# Substitutions in a minibinder against CtsR

A phenylalanine on a helix, set among leucines, a tyrosine and a second phenylalanine, marks this site on CtsR, a transcriptional regulator from a Clostridiales bacterium. A 64-residue minibinder faces it with its second and third helices.

Target sequence: MARLSDVIEDFIKALLSDSEGSLELQRNELASYFECAPSQINYVLATRFSANQGYYIESRRGGGGYIRIVRLDIDKDGYLLHLLKKGIGSSLSEQSAMQIIQRMVNQEYISEKAAFLMKSAVTNKAIAIPSTIKDSIRASILKSMITAVMAFDEKNV

Starting binder: MDGFTIEEFERIAAGGDSDESEVLRKLLRAYDRMIAKGLSPNSAYVRAVMVAIRDIARKIKEAQ

Here is the predicted structure of the unmutated complex.
Amino acid sequence: MARLSDVIEDFIKALLSDSEGSLELQRNELASYFECAPSQINYVLATRFSANQGYYIESRRGGGGYIRIVRLDIDKDGYLLHLLKKGIGSSLSEQSAMQIIQRMVNQEYISEKAAFLMKSAVTNKAIAIPSTIKDSIRASILKSMITAVMAFDEKNV
Amino acid sequence: MDGFTIEEFERIAAGGDSDESEVLRKLLRAYDRMIAKGLSPNSAYVRAVMVAIRDIARKIKEAQ
């Protein structure tokens, strides 16, 4: 029922606000408090806390269902989220990838050291396969690195 | 809603058959379970459920 999902969503949003945008929780603990199945918690996380809505979720397998939720920085994370949704697409040339990474450095969204490593990872030499599949893989790699940048910065390390 | 007691929220929840009233009752039960498990009223979980309780109660009163 969407009513229980609304309750759980509001609760998690309040916890995120109280924790300044980053929290860890146990799925089974929440299910116990709200008298629901753990699958209901999974439903809320998948539908209300998606990357499209500005959240990053890291889940760890094992008993208890530990989950980390991060609210992405709107100013910086708005640009990075646009890249993930629309800006990179399903295929990306080496030149376009370099331009995107350089813009991230110029905007101070990533350090020069991080940019150097990211550029090295997306070169034609690093992706040593023949064909147009190379550009598809490059797009996937850059999206993964951008997602990691957003999650790492919210840890404030 | 900041000055309301739990008893006042319970009265608001009992006063209607709306979907919002049912949500409020569910939140109040979650609050009771947190307290019964020994969580402090000042813990993050209890503070979070109270925010949700106040928000739903506000919606109920605005619909009246």

Nothing here is measured in an experiment; both structures and outcomes are computed predictions. Each round makes its substitutions in the best design so far and is judged against that design.

Round 1. Does Met34 to Arg hurt binding? Prediction: Yes, it hurts badly. In the starting binder, Met34 on helix 2 rests against target Phe11 and Tyr33. The arginine variant cannot be placed reliably on the target, perhaps because a charge is costly to bury between aromatic rings. Methionine stays.

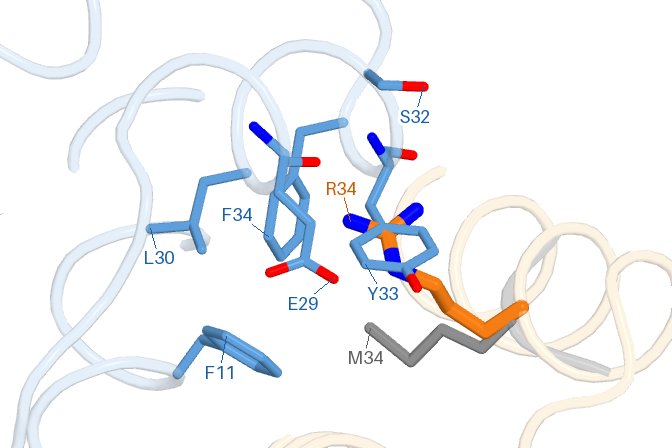
Met34 to Arg, overlaid on the earlier pose, with the old side chain gray, the new one orange, and target residues including Phe11 and Tyr33 blue. These views use one predicted model apiece and draw its polar contacts as dashes; the discussion ignores those that don't recur across predictions.

Round 2. Should Phe4 to Tyr be avoided? Prediction: No, it boosts binding, and it is carried forward. This binder loop position makes no lasting contact with the target with or without the added hydroxyl, so the contacts do not explain the gain.

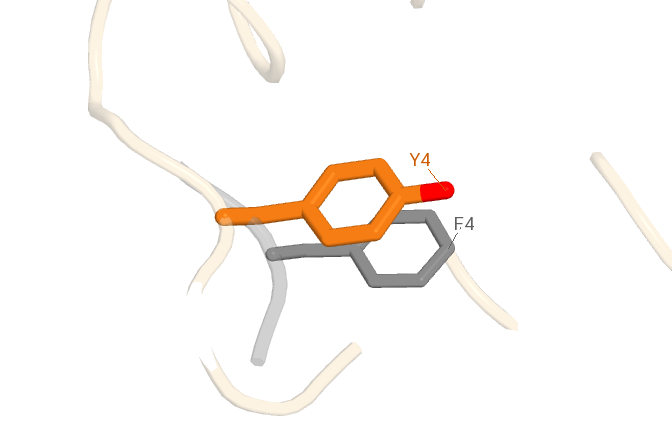
Phe4 to Tyr, with no target residue near enough to draw.

Round 3. Would Val23 to Ala hurt how the binder sticks? Prediction: No, it should help greatly, and it is kept. On helix 2, valine sits against target Ala2 and Val7, which alanine only grazes. Binder Asp19 now meets target Ala2, and binder Lys26 meets target Val7, suggesting that a smaller side chain lets the helix settle closer.

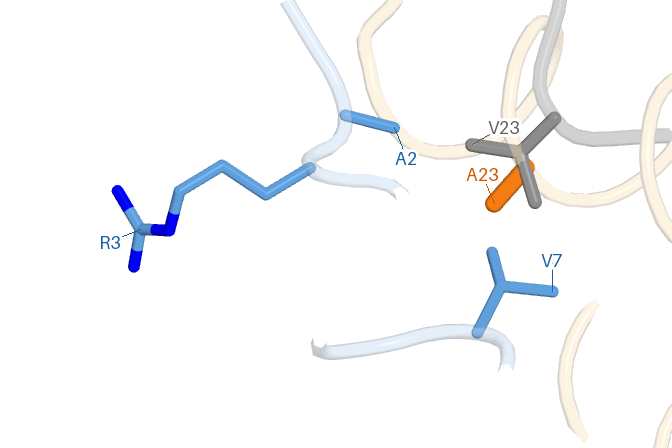
Val23 to Ala, with target Ala2, Arg3 and Val7.

Round 4. Suppose Leu27 to Met is introduced: what happens to binding? Prediction: Probably little change, so leucine stays. Methionine preserves this helix 2 contact with target Val7 and also reaches target Phe34, but binder Asp19 parts from target Ala2. The gain and loss may cancel.

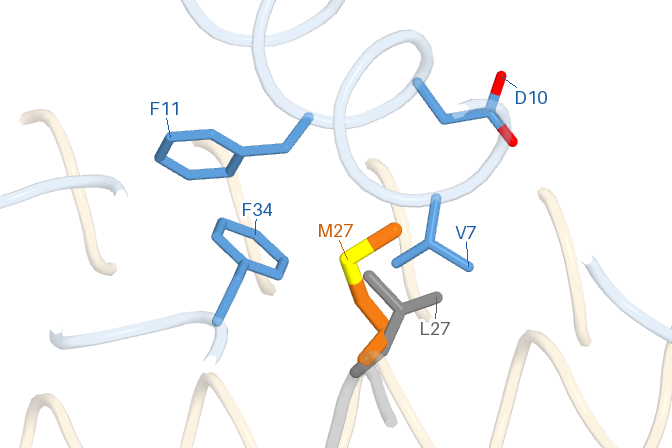
Leu27 to Met, with target Val7, Asp10, Phe11 and Phe34.

Round 5. Do Leu27 to Phe, Arg33 to Leu and Ala44 to Asn together reduce the binder's hold? Prediction: Yes, the hold is much reduced, and all are dropped. Binder Phe27 adds contact with target Phe11 and Phe34, while binder Asn44 on helix 3, like alanine, only skims target Leu15 and Asp18. On helix 2, leucine gives up arginine's salt bridge to target Glu35, its hydrogen bond to the target Ser32 backbone and its packing against target Tyr33. Binder Lys37 and Val51 also lose their contacts. The missing charge may matter, but no substitution is tested alone.

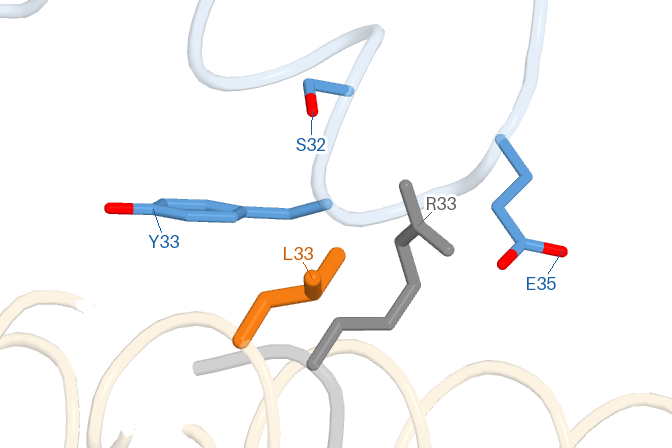
Arg33 to Leu, with target Ser32, Tyr33 and Glu35.

Round 6. Would Ala30 to Leu, Lys37 to Leu and Ala44 to Ile help or hurt the interaction? Prediction: Hurt, severely. No dependable complex forms in the model, and none is kept. Beforehand, binder Ala30 on helix 2 fits against target Phe34, while binder Lys37 lies along target Tyr33 and hydrogen bonds to target Ser32. Leucine may crowd the first spot and cannot make that bond at the second, though the blame cannot be divided among the three substitutions.

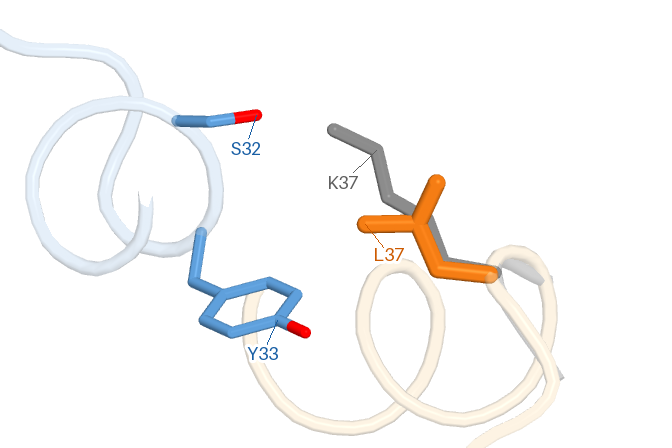
Lys37 to Leu, overlaid on the earlier pose, with target Ser32 and Tyr33.

Round 7. Does Ala30 to Thr hurt binding? Prediction: Yes, by a wide margin, so alanine stays. Threonine touches target Tyr33 as well as Phe34, and binder Tyr45 gains a hydrogen bond to target Glu29, but binder Arg29 loses a salt bridge to target Glu35. A branched, polar side chain probably suits this close aromatic fit poorly, despite the added contacts.

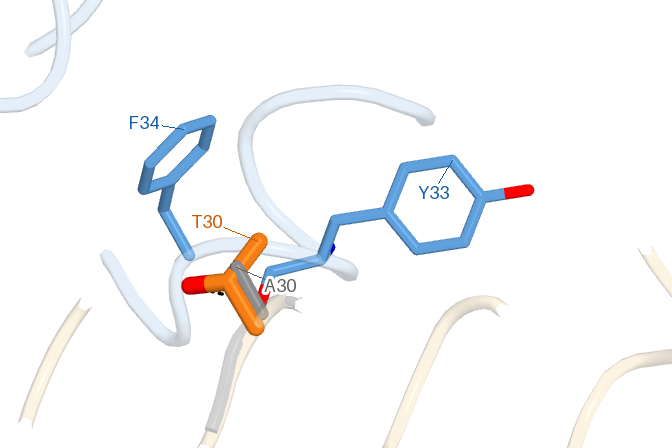
Ala30 to Thr, with target Tyr33 and Phe34.

Round 8. Should the combination of Ala30 to Val, Tyr45 to Gln and Arg47 to Lys be avoided? Prediction: Yes, binding drops steeply, and the set is discarded. The variant's position on the target is uncertain. On helix 3, binder Tyr45 ordinarily covers target Phe11, Leu15, Leu30 and Tyr33, and binder Arg47 pairs with target Asp18. Lysine preserves the charge, so the lost ring and the extra bulk at binder position 30 are the likelier causes.

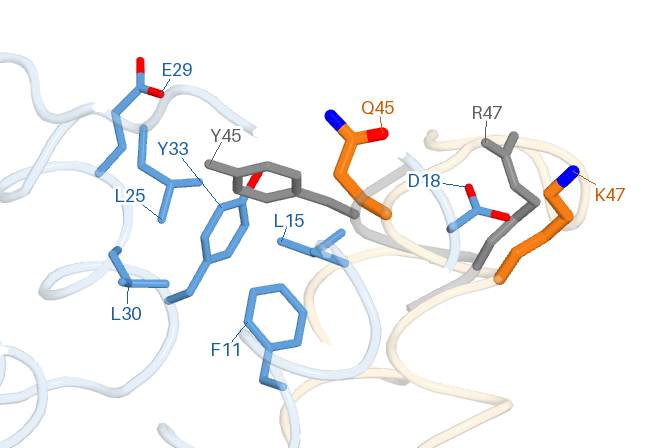
Tyr45 to Gln and Arg47 to Lys, with target residues including Phe11, Leu15, Asp18 and Tyr33.

Round 9. Would Lys26 to Ile, Leu27 to Ala and Ala52 to Val hurt how the binder sticks? Prediction: No, they should help, and all are carried forward. On helix 2, Ile26 keeps lysine's contacts with target Leu4 and Val7 and adds target Arg3, while binder Ala27 only brushes Val7. On helix 3, Val52 reaches target Asp10 and Phe11, where alanine has no lasting contact. Binder Asp19 shifts from target Ala2 to Arg3, joined by binder Glu22. Nonpolar bulk seems better distributed, but the credit belongs to the set.

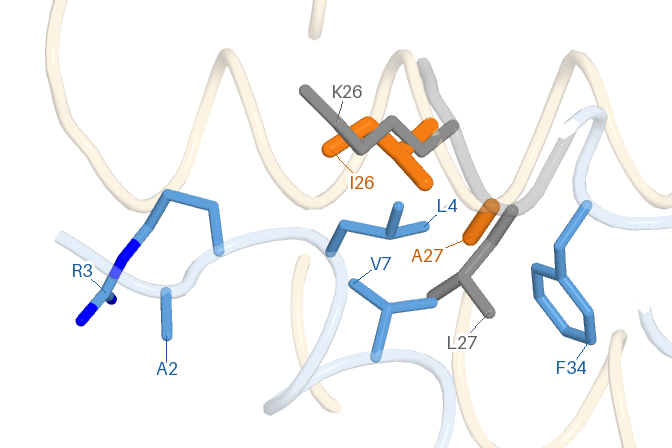
Lys26 to Ile and Leu27 to Ala, with target residues including Arg3, Leu4 and Val7.

Round 10. Suppose Met34 to Asn is introduced: what happens to binding? Prediction: It probably weakens sharply, so methionine remains. No convincing bound arrangement emerges. Short, polar asparagine presumably cannot cover target Phe11 and Tyr33, which, together with round 1, points to a preference for methionine's nonpolar chain.

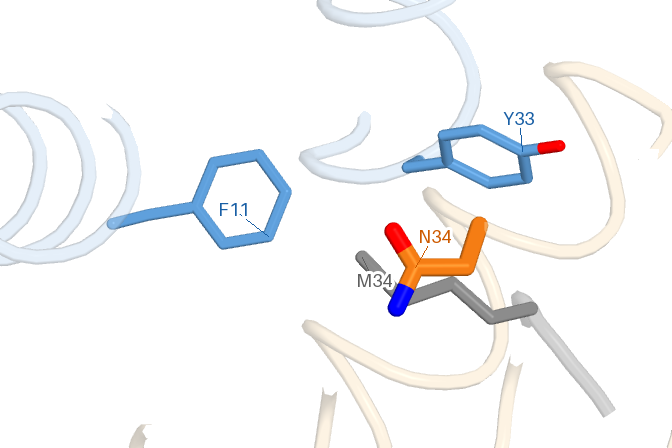
Met34 to Asn, overlaid on the earlier pose, with target Phe11 and Tyr33.

Round 11. Do Ala30 to Ile, Met34 to Phe and Arg47 to Tyr loosen the binder's hold? Prediction: Yes, drastically. The variant finds no clear placement and is set aside. Isoleucine may crowd target Phe34, a rigid ring may fit target Phe11 and Tyr33 less well than flexible methionine, and tyrosine lacks the charge to pair with target Asp18. Any of these could be responsible.

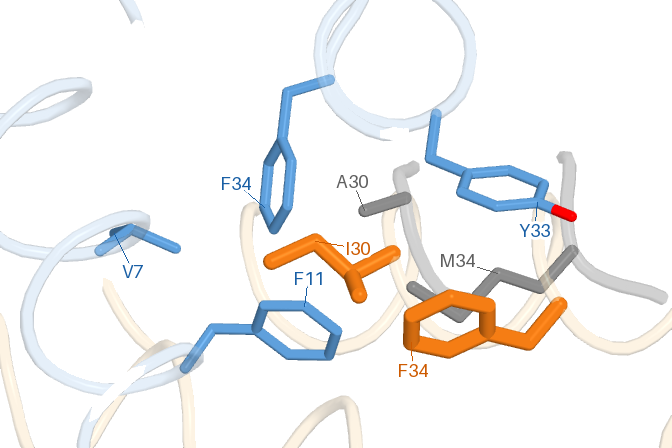
Ala30 to Ile and Met34 to Phe, overlaid on the earlier pose, with target Val7, Phe11, Tyr33 and Phe34.

Round 12. Would Asp19 to Glu help or hurt the interaction? Prediction: Neither, really, and aspartate stays. Either acidic side chain on helix 2 leans against target Arg3, so the extra length apparently adds little.

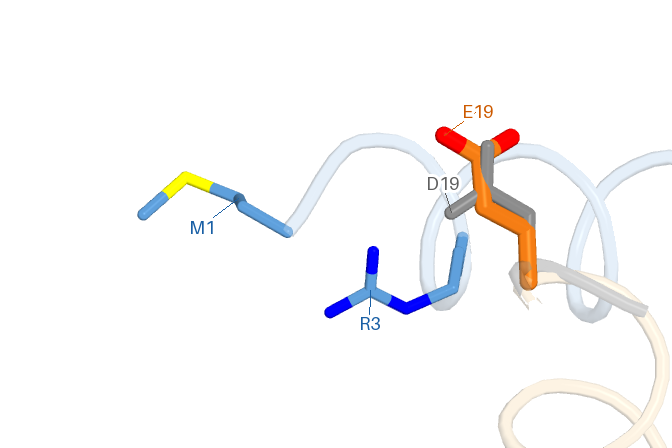
Asp19 to Glu, with target Met1 and Arg3.

Round 13. Does Tyr45 to Met hurt binding? Prediction: Yes, it hurts greatly, so tyrosine is retained. Binder Tyr45 now spans target Phe11, Leu15, Leu25, Leu30 and Tyr33, and the methionine variant yields no trustworthy complex. Being nonpolar seems insufficient here; the patch probably needs a broad ring.

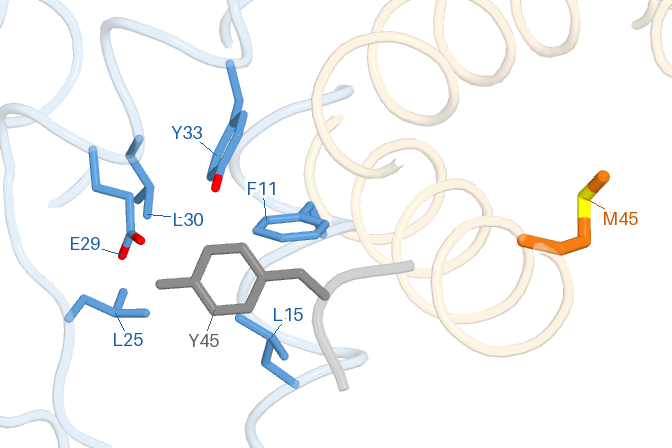
Tyr45 to Met, overlaid on the earlier pose, with target residues including Phe11, Leu15, Leu25, Leu30 and Tyr33.

Round 14. Should Leu39 to Phe be avoided? Prediction: Yes, binding drops, and leucine stays. Both side chains reach target Tyr33 from the loop between binder helices 2 and 3, but with phenylalanine, binder Lys37 loses its hydrogen bond to target Ser32. The larger ring may nudge the lysine aside.

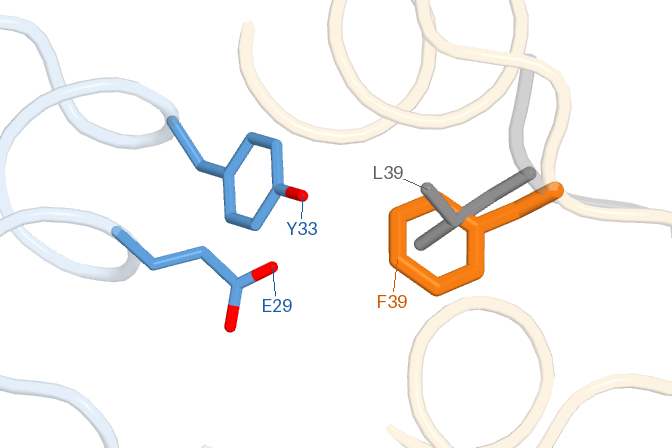
Leu39 to Phe, with target Glu29 and Tyr33.

Round 15. Would Arg33 to Tyr, Ala44 to Phe and Tyr45 to Asp hurt how the binder sticks? Prediction: Yes, heavily. The complex can no longer be modelled with confidence, and none is kept. The set removes the charge that pairs with target Glu35, adds bulk near target Leu15 and offers an acid to the nonpolar patch around target Phe11. Round 13 suggests that losing binder Tyr45 could be enough.

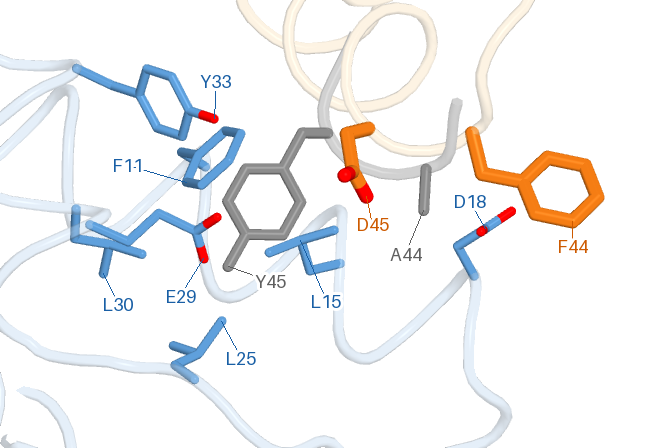
Tyr45 to Asp and Ala44 to Phe, overlaid on the earlier pose, with target residues including Phe11, Leu15, Asp18 and Tyr33.

Round 16. Suppose Glu10 to Asp, Ala44 to Gln and Val51 to Lys are introduced: what happens to binding? Prediction: Probably little change, and they are not adopted. Binder position 10, on helix 1, makes no lasting target contact either way. On helix 3, Gln44 settles against target Leu15 and hydrogen bonds to target Ser19, while binder Lys51 largely gives up valine's contact with target Ala14. These effects may offset each other.

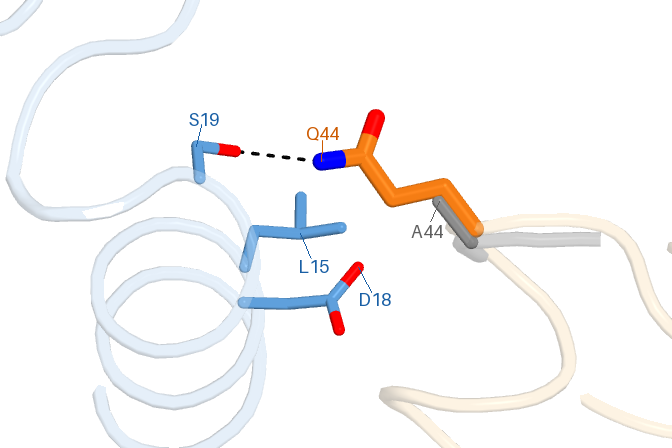
Ala44 to Gln, with target Leu15, Asp18 and Ser19.

The best design overall is that of round 9, which is predicted to bind far better than the start. It carries Phe4 to Tyr, Val23 to Ala, Lys26 to Ile, Leu27 to Ala and Ala52 to Val.

Final binder: MDGYTIEEFERIAAGGDSDESEALRIALRAYDRMIAKGLSPNSAYVRAVMVVIRDIARKIKEAQ

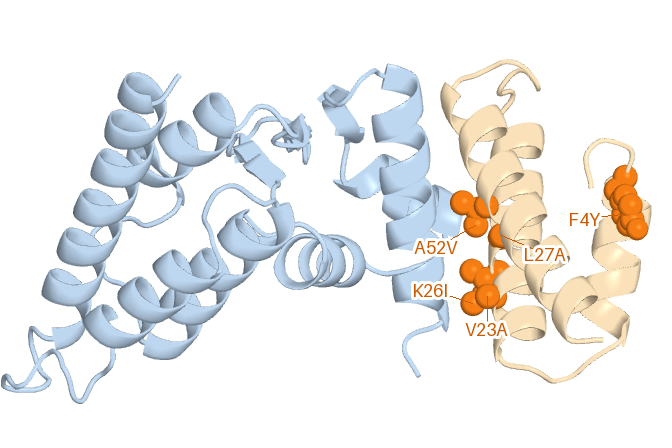
The final complex, with the target pale blue, the binder pale orange and side chains that differ from the start as orange spheres.

The predictions favor a binder that closely covers target Phe11, Tyr33 and Phe34. On the binder, that means a small alanine at 30, a flexible methionine at 34 and a broad tyrosine at 45, supported by leucine at 39 and compact nonpolar residues at 48, 49 and 52. Facing target Arg3, Leu4 and Val7, they favor alanine at binder position 23, with binder Ile26 and Ala27 supported only as a set with Val52. Tyrosine is also preferred at binder position 4, for no reason visible at the interface.

At the rim, the favored design offers positive side chains: binder Arg33 to target Glu35, binder Lys37 to target Ser32 and binder Arg47 to target Asp18, though none is tested alone. Binder positions 19, 44 and 51 appear to tolerate some change. The predictions argue against enlarging binder position 30, putting a polar or charged residue at 34, placing phenylalanine at 39 or giving up the ring at 45.